# Minibinder mutations at the DinB interface

The target is the damage-inducible protein DinB from an Acidobacteriota bacterium.

Target sequence: MNNQAFFQQTITQEFDRFHNVLSALPPGKLAFRHEPKSRSAEELVGHLIGHIQDMTELIDAGVIHHRLQVPFDGLDDAVAKFDTSFRALESKLQKVSDEAWATPAEFLVGDRSIMRAPTQALMWMLFLDSVHHRGQLSTCIRPMGGKVPAIYGPSADTMMV

Starting binder: DEDEEEEAALEAFESFEETALALAGDENPDIADEMLDSFFNGLEFSGDLTKKEALRIFAEIFS

Computed backbone of the complex, before any changes:
């Protein structure tokens, strides 16, 4: 299995894990942060949605205008935005050519190019960072008063039957 | 301090390495190696950024 096919498979397999973590967040507690220098749950959610939309733009336009985080109106809106963006990305990935996957693209903040990398590198960096942020969000759930879902296996909450 | 920006960027790359290996290292080690090679050797920062500025922005995006 090649790099591109593995990315497509991984995206499909990981949707439920992202959805479940987002859905487990207590909606009234999104301002929570572990300490003053940490991102809040709200900031992590918006940042995560921003990465998914950056990957979609990379496919559609061959360029990224980076979104530090995407605004949303409460948790239900965030989950809907994430699910819609993630499913759209999944569908578009099936149509990406081998040539497009290897093509270098610019990564911009505002009007300024920050870096240039092959499309595959940008896709994997954005996705791997999204997995990292999912982990950060998972650590917020219990302090926020929620129950941590099983991501890769039983959690303390799901094992306490 | 310039060392702080460099440390933050290194933490981001360490996070990429750990996650790539967890995802692909056992069953797809050649794909994990390809991911890491593309991060370390395929990425080019803009030539009009200082090293400190490039590392700060990279860590802000990916950490």
């Amino acid at each position: 299995m090649n790099n591109q096919a593995f990315f497509q498979q991984t995206i499909t397999q990981e949707f439920d894990r992202f959805h479940n973590v987002l859905s487990a967040l207590p909606p009234g507690k999104l301002a929570f942060r572990h300490e003053p220098k940490s991102r809040s749950a709200e900031e992590l959610v918006g940042h995560l949605i921003g990465h998914i939309q950056d990957m979609t733009e990379l496919i559609d336009a061959g360029v990224i205008h980076h979104r530090l985080q995407v605004p949303f109106d409460g948790l239900d809106d965030a989950v809907a935005k994430f699910d819609t963006s993630f499913r759209a990305l999944e569908s578009k990935l099936q149509k990406v050519s081998d040539e497009a996957w290897a093509t270098p693209a610019e990564f911009l903040v505002g009007d300024r190019s920050i870096m240039r990398a092959p499309t595959q590198a940008l896709m994997w960096m954005l996705f791997l960072d999204s997995v990292h942020h999912r982990g950060q969000l998972s650590t917020c759930i219990r302090p926020m008063g929620g129950k941590v879902p099983a991501i890769y296996g039983p959690s303390a909450d799901t094992m306490m039957v | 301090d310039e060392d702080e920006e460099e440390e933050a960027a290194l933490e981001a790359f360490e996070s990429f390495e750990e996650t790539a290996l967890a995802l692909a290292g056992d069953e797809n080690p050649d794909i994990a190696d390809e991911m890491l090679d593309s991060f370390f050797n395929g990425l080019e920062f803009s030539g009009d950024l200082t090293k400190k500025e490039a590392l700060r922005i990279f860590a802000e995006i990916f950490s």

All structures and binding effects here are computed rather than measured, and could be mistaken.

## The long loop and the outer helices

The first mutant, E53K+E60Q, alters helix 3 of the starting binder, our initial reference. Glu53 forms a salt bridge with target Arg112, and the backbone of Glu60 hydrogen-bonds to target Arg39. With both mutations introduced, predicted affinity falls sharply. The binder has no dependable placement. Lysine probably repels Arg112, although the glutamine's share cannot be separated.

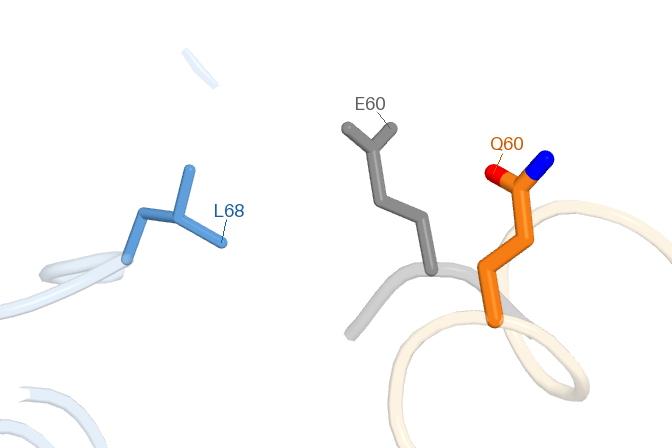
E60Q beside target Leu68, with the old side chain gray, the new one orange and target residues blue. Throughout, dashed lines are the polar contacts of just the one model drawn; the text follows the consensus of the predictions, so the two can differ.

L23R+L43Y replaces Leu23 in helix 1, which touches target Thr10, and Leu43 in the long loop after helix 2, which rests on target Met115 and Met125. When introduced, the pair greatly impairs predicted binding. No reliable complex emerges; a charge and a bulky phenol may both fit poorly where leucines sat.

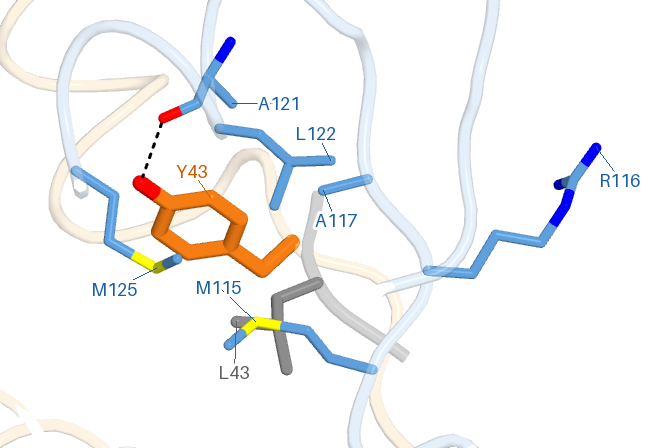
L43Y near target Met115, Ala121 and Met125.

Next comes E44D+E53I. The loop's Glu44 shares a backbone hydrogen bond with target Arg116, while Glu53 pairs with target Arg112. The predicted outcome is a steep decline, with the binding mode unresolved. Isoleucine cannot make the salt bridge, and aspartate, less suited to extended backbones, may disturb the loop.

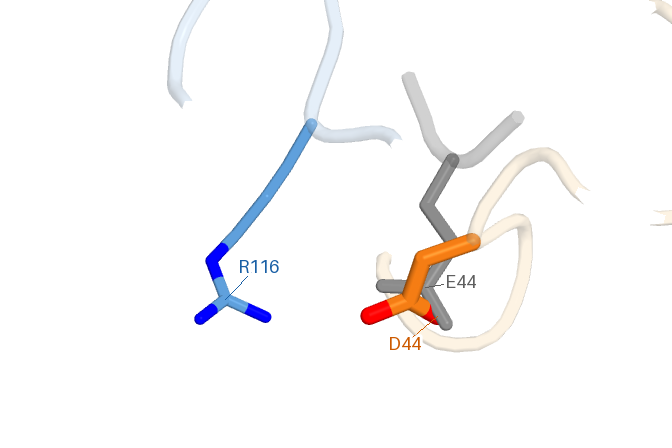
E44D beside target Arg116.

L23M+F45D changes Leu23, against target Thr10, and the loop's Phe45, against target Met115. With these in place, modelled affinity drops heavily, and the docking is uncertain. A carboxylate beside methionine is the more obvious suspect, but the milder L23M is not cleared.

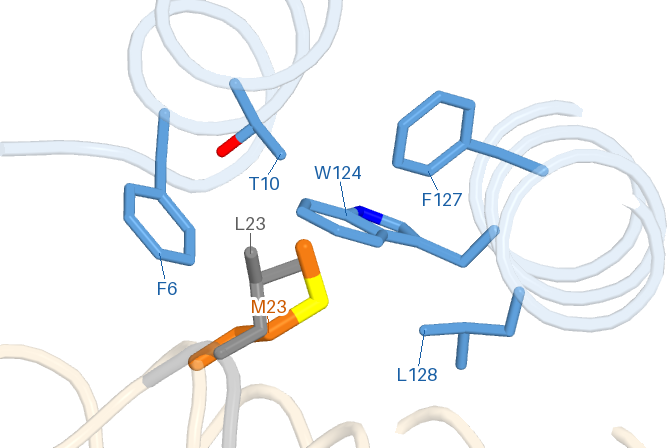
L23M near target Phe6, Thr10 and Phe127.

E44Q+F45S takes adjacent loop residues, which meet the backbone of target Arg116 and the side chain of target Met115, respectively. The combination severely weakens predicted binding and yields no trustworthy arrangement. Glutamine can still make backbone bonds, so losing the phenyl ring is the likelier cause.

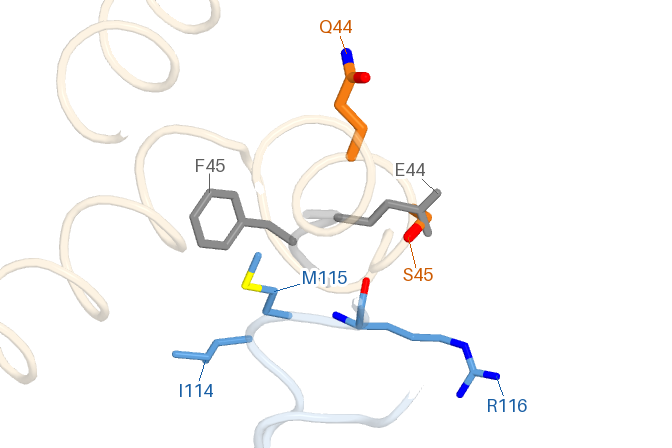
E44Q+F45S alongside target Ile114, Met115 and Arg116.

L23M+E53W revisits the binder's contacts with target Thr10 and Arg112. The computed result is a major decline, again without a settled complex. Lysine, isoleucine and tryptophan all remove the acid at position 53, suggesting that it matters, but each comes with a second mutation.

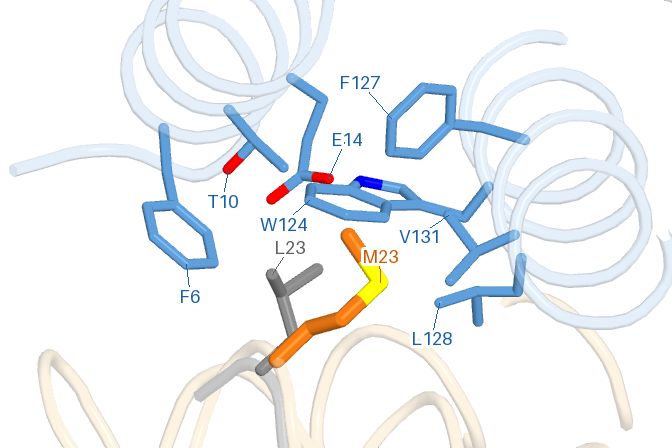
L23M among target Thr10, Glu14, Phe127 and Leu128.

## Helix 2 and its surroundings

In G42M+F58Y, Gly42 at the end of helix 2 only grazes target Arg116, Ala117 and Pro118, whereas Phe58 in helix 3 lies against target Met115 and Met125. With the pair introduced, predicted affinity falls. Met42 now reaches those methionines, Tyr58 has no lasting contact, and binder Phe16 leaves target Met125. The added methionine may displace the ring, or the hydroxyl may suit this nonpolar patch poorly.

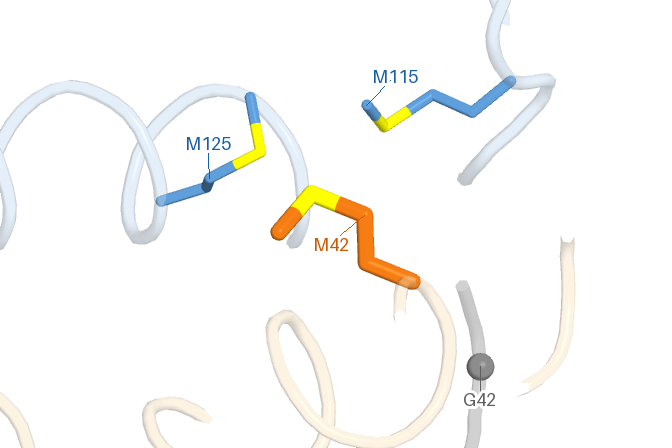
G42M with target Met115 and Met125, the old binder overlaid on the new pose.

E34L removes a helix 2 glutamate that touches and hydrogen-bonds to target Asn3. On its own, it strongly impairs predicted binding. Leu34 only skims target Met1 and Asn3, and binder Ile31, Ser38 and Phe39 lose contacts too. A polar residue may suit this edge better, though the contacts do not fully explain so large a loss.

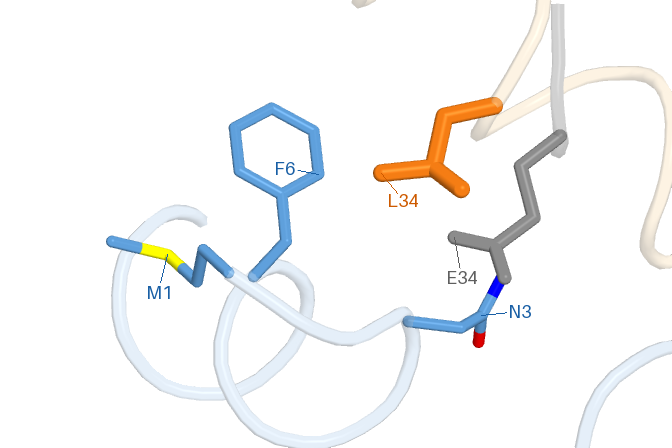
E34L near target Met1, Asn3 and Phe6, the old binder overlaid on the new pose.

Further along helix 2, F39I replaces a ring lying against target Trp124, Met125 and Leu128. The predicted outcome is a large improvement, and this mutant becomes the reference. Ile39 contacts target Ala121 and Met125, while binder Ala20 gains target Leu128 and binder Ser38 gains target Gln120. The smaller side chain plausibly lets both helices settle closer. Binder Glu34 loses its hydrogen bond to target Asn3, so that bond appears dispensable.

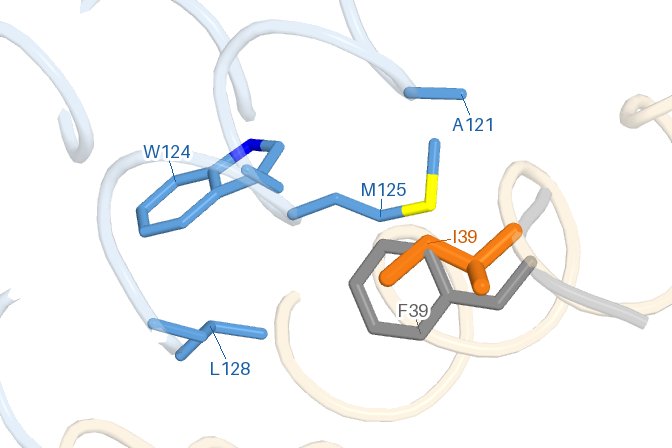
F39I among target Ala121, Trp124, Met125 and Leu128.

A20I+F58H alters Ala20 in helix 1, now against target Leu128, and Phe58, against target Met115 and Met125. With both introduced, expected affinity plunges, and the binder cannot be placed with confidence. Isoleucine may crowd a snug contact, and histidine puts a polar ring beside the methionines.

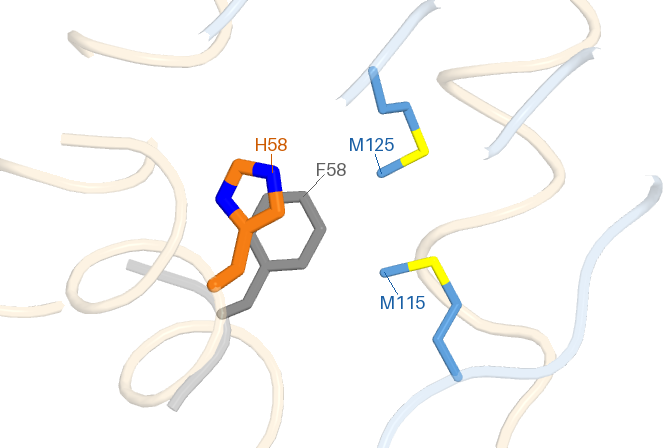
F58H beside target Met115 and Met125.

N28Y+G47P changes two loops: Asn28, just before helix 2, touches target Phe6, and Gly47 has no persistent partner. Together the mutations improve predicted binding, and both join F39I in the reference. Tyr28 covers target Met1 and Phe6, and binder Ile31 gains target Met1 and Asn2. Pro47 stays clear of the target but may stiffen its loop. Either the aromatic contact or the stiffening could be responsible.

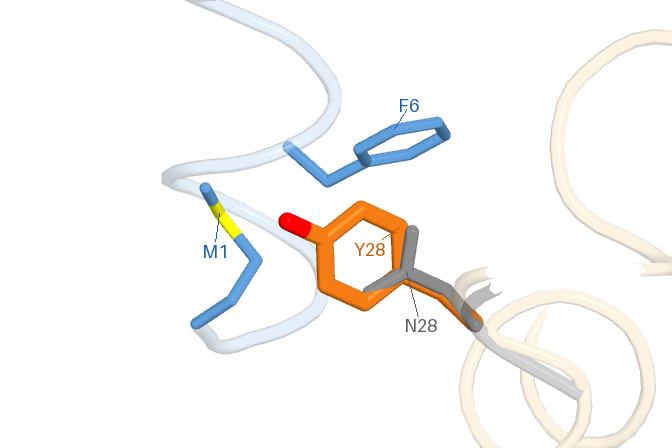
N28Y with target Met1 and Phe6.

## The target's histidines and strands

I61G strips the side chain from Ile61 in helix 3, which touches target His66 and Phe107 and hydrogen-bonds through its backbone to target His47. The predicted outcome is a decline. Gly61 merely brushes this area, and the hydrogen bond disappears. Nonpolar bulk probably holds the helix end in place, whereas glycine loosens it.

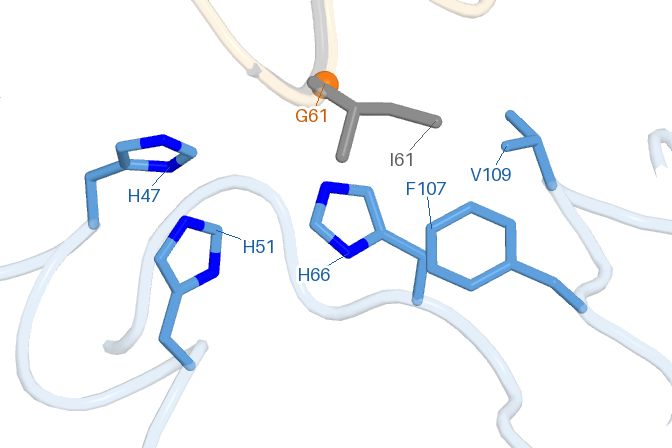
I61G near target His47, His66 and Phe107.

I61V shortens the same isoleucine, beside target His66 and Phe107, by one carbon. With it introduced, modelled affinity holds about steady, and the reference keeps isoleucine. Val61 preserves both contacts and the bond to target His47, so a smaller branched side chain seems sufficient.

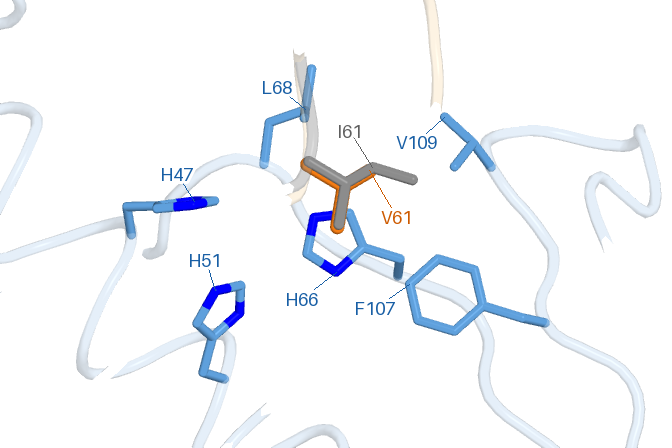
I61V near target His47, His66 and Phe107.

S15N replaces the helix 1 serine that hydrogen-bonds to target His132. The mutation has little effect on predicted binding and is not carried forward. Asn15 keeps the bond and leans against the histidine, suggesting that either small polar residue serves.

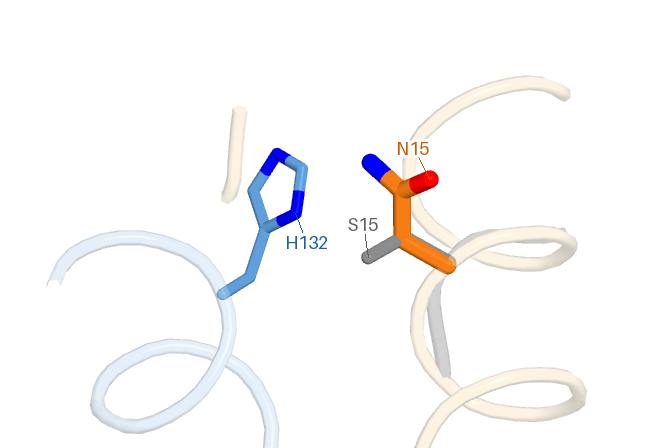
S15N beside target His132.

M35P+I61N changes Met35 in helix 2, against target Phe6 and Trp124, along with Ile61, against target His66 and Phe107. The computed outcome is a severe decline, with no credible docking. Proline probably disrupts the helix, and asparagine lacks the nonpolar surface shared by isoleucine and valine.

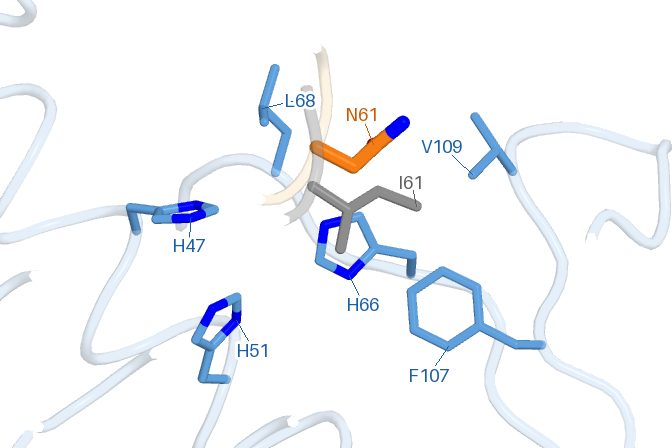
I61N among target His47, His66 and Phe107.

L49F+F58L exchanges side chains between the loop's Leu49, on target Ile114, and Phe58, on target Met115 and Met125. With this swap, predicted affinity falls. Phe49 touches target Ile114 and Arg112, and binder Glu53 loses its salt bridge to that arginine. Leu58 reaches only target Met115. A new salt bridge from binder Glu44 to target Arg116 apparently fails to compensate for these losses.

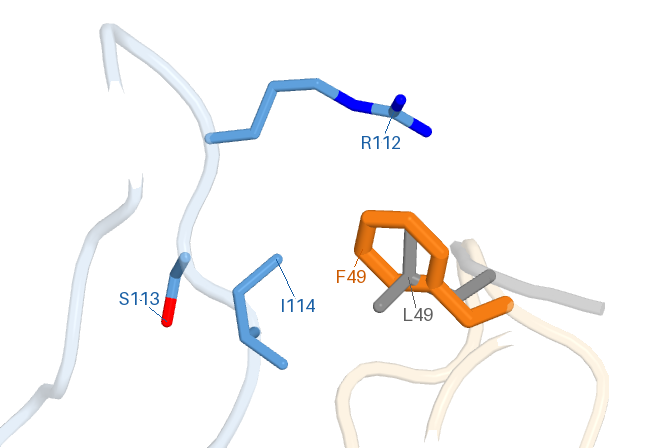
L49F beside target Arg112, Ser113 and Ile114.

## The two ends of helix 2

I31L+M35I alters Ile31, which touches target Met1, Asn2 and Phe6, and Met35, which touches target Phe6 and Trp124. The pair leaves predicted binding essentially unchanged, and the reference stands. Both new residues retain those partners, and Leu31 adds target Asn3. This patch seems to accept different aliphatic shapes.

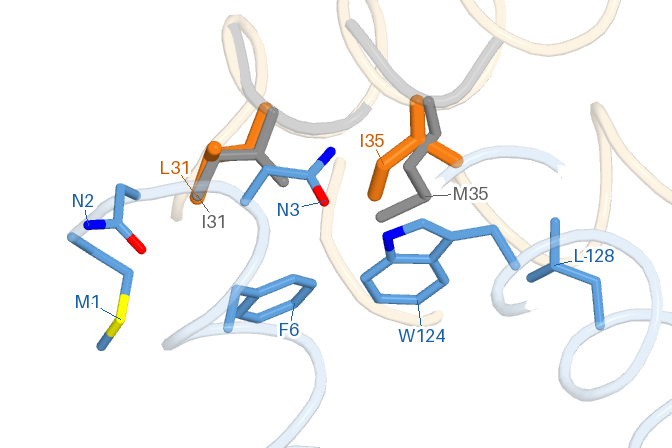
I31L+M35I near target Met1, Asn3, Phe6 and Trp124.

G42I+F45K changes Gly42, which skirts target Arg116 to Pro118, and Phe45, which rests on target Met115. The predicted outcome is a large decline. Ile42 meets target Met115, Ala117 and Ala121, but Lys45 finds no stable partner, and binder Phe16, Ala20 and Leu23 each lose a contact. As with Met42, added bulk may shift the binder; lysine is also a poor substitute for a ring against methionine.

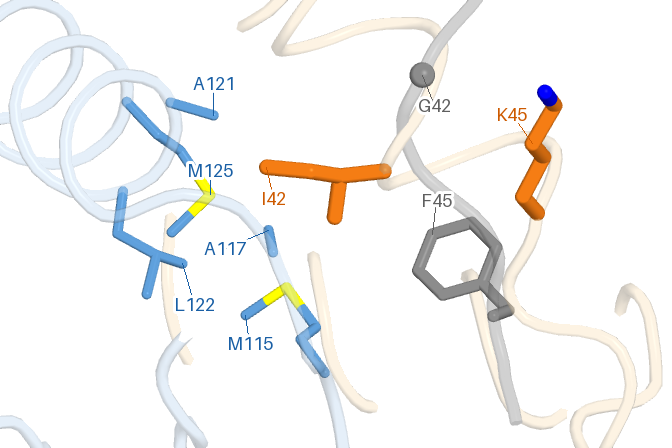
G42I+F45K near target Met115, Ala117 and Ala121, the old binder overlaid on the new pose.

M35Q+I61V replaces Met35, against target Phe6 and Trp124, and Ile61, against target His66 and Phe107. With both introduced, predicted affinity drops sharply. Val61 keeps its contacts, while Gln35 leaves the aromatic residues for target Asn3, and binder Thr19 loses target Leu128 and Val131. Since I61V alone is about neutral, M35Q is the likely cause: a polar amide suits this aromatic patch poorly.

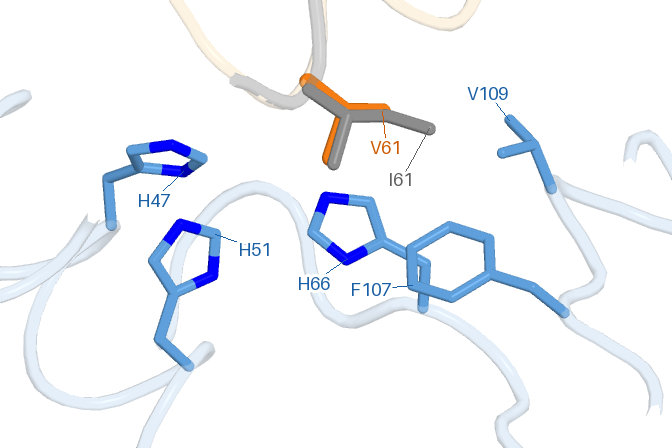
I61V beside target His47, His66 and Phe107.

## What the DinB surface favors

The best design carries N28Y+F39I+G47P. It is predicted to bind far better than the starting binder, with a confidently modelled interface.

Final binder: DEDEEEEAALEAFESFEETALALAGDEYPDIADEMLDSIFNGLEFSPDLTKKEALRIFAEIFS

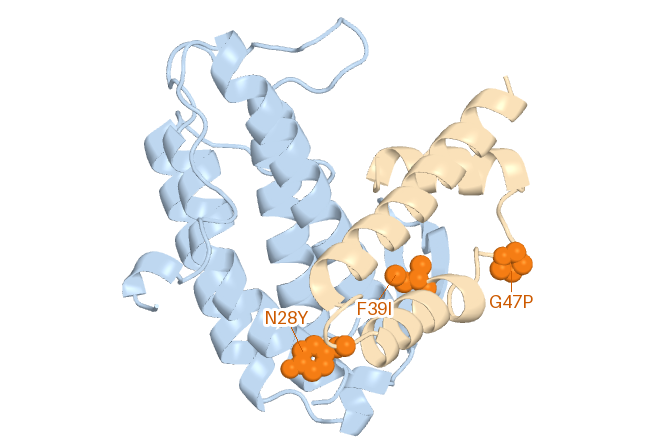
The final complex, with the target pale blue, the binder pale orange and the side chains that differ from the start as orange spheres.

The predictions favor well-fitted nonpolar side chains over target Phe6, Met115 and the helix running from Ala121 to Leu128. The clearest gain comes from isoleucine in place of phenylalanine at binder position 39. Binder position 35 favors a hydrophobic residue such as methionine or isoleucine, and position 61 takes isoleucine or valine. Binder Phe16, Leu43, Phe45 and Phe58 cover target Met115 and Met125 and are best retained, though Phe16 is untested and the others change only in double mutants. Tyr28 and Pro47 are favored as a pair.

Around this core, the models support keeping the backbone bonds from binder Glu44 and Ser46 to the target strand, the salt bridge from binder Glu53 to target Arg112, and serine or asparagine at binder position 15, facing target His132.

In the binder, the predictions argue against leucine at 34, glycine at 61 and glutamine or proline at 35. More tentatively, they disfavor polar replacements at 45 and 58 and added bulk at 20 and 42. New contacts alone are a poor guide, since several mutants gain them while predicted binding weakens.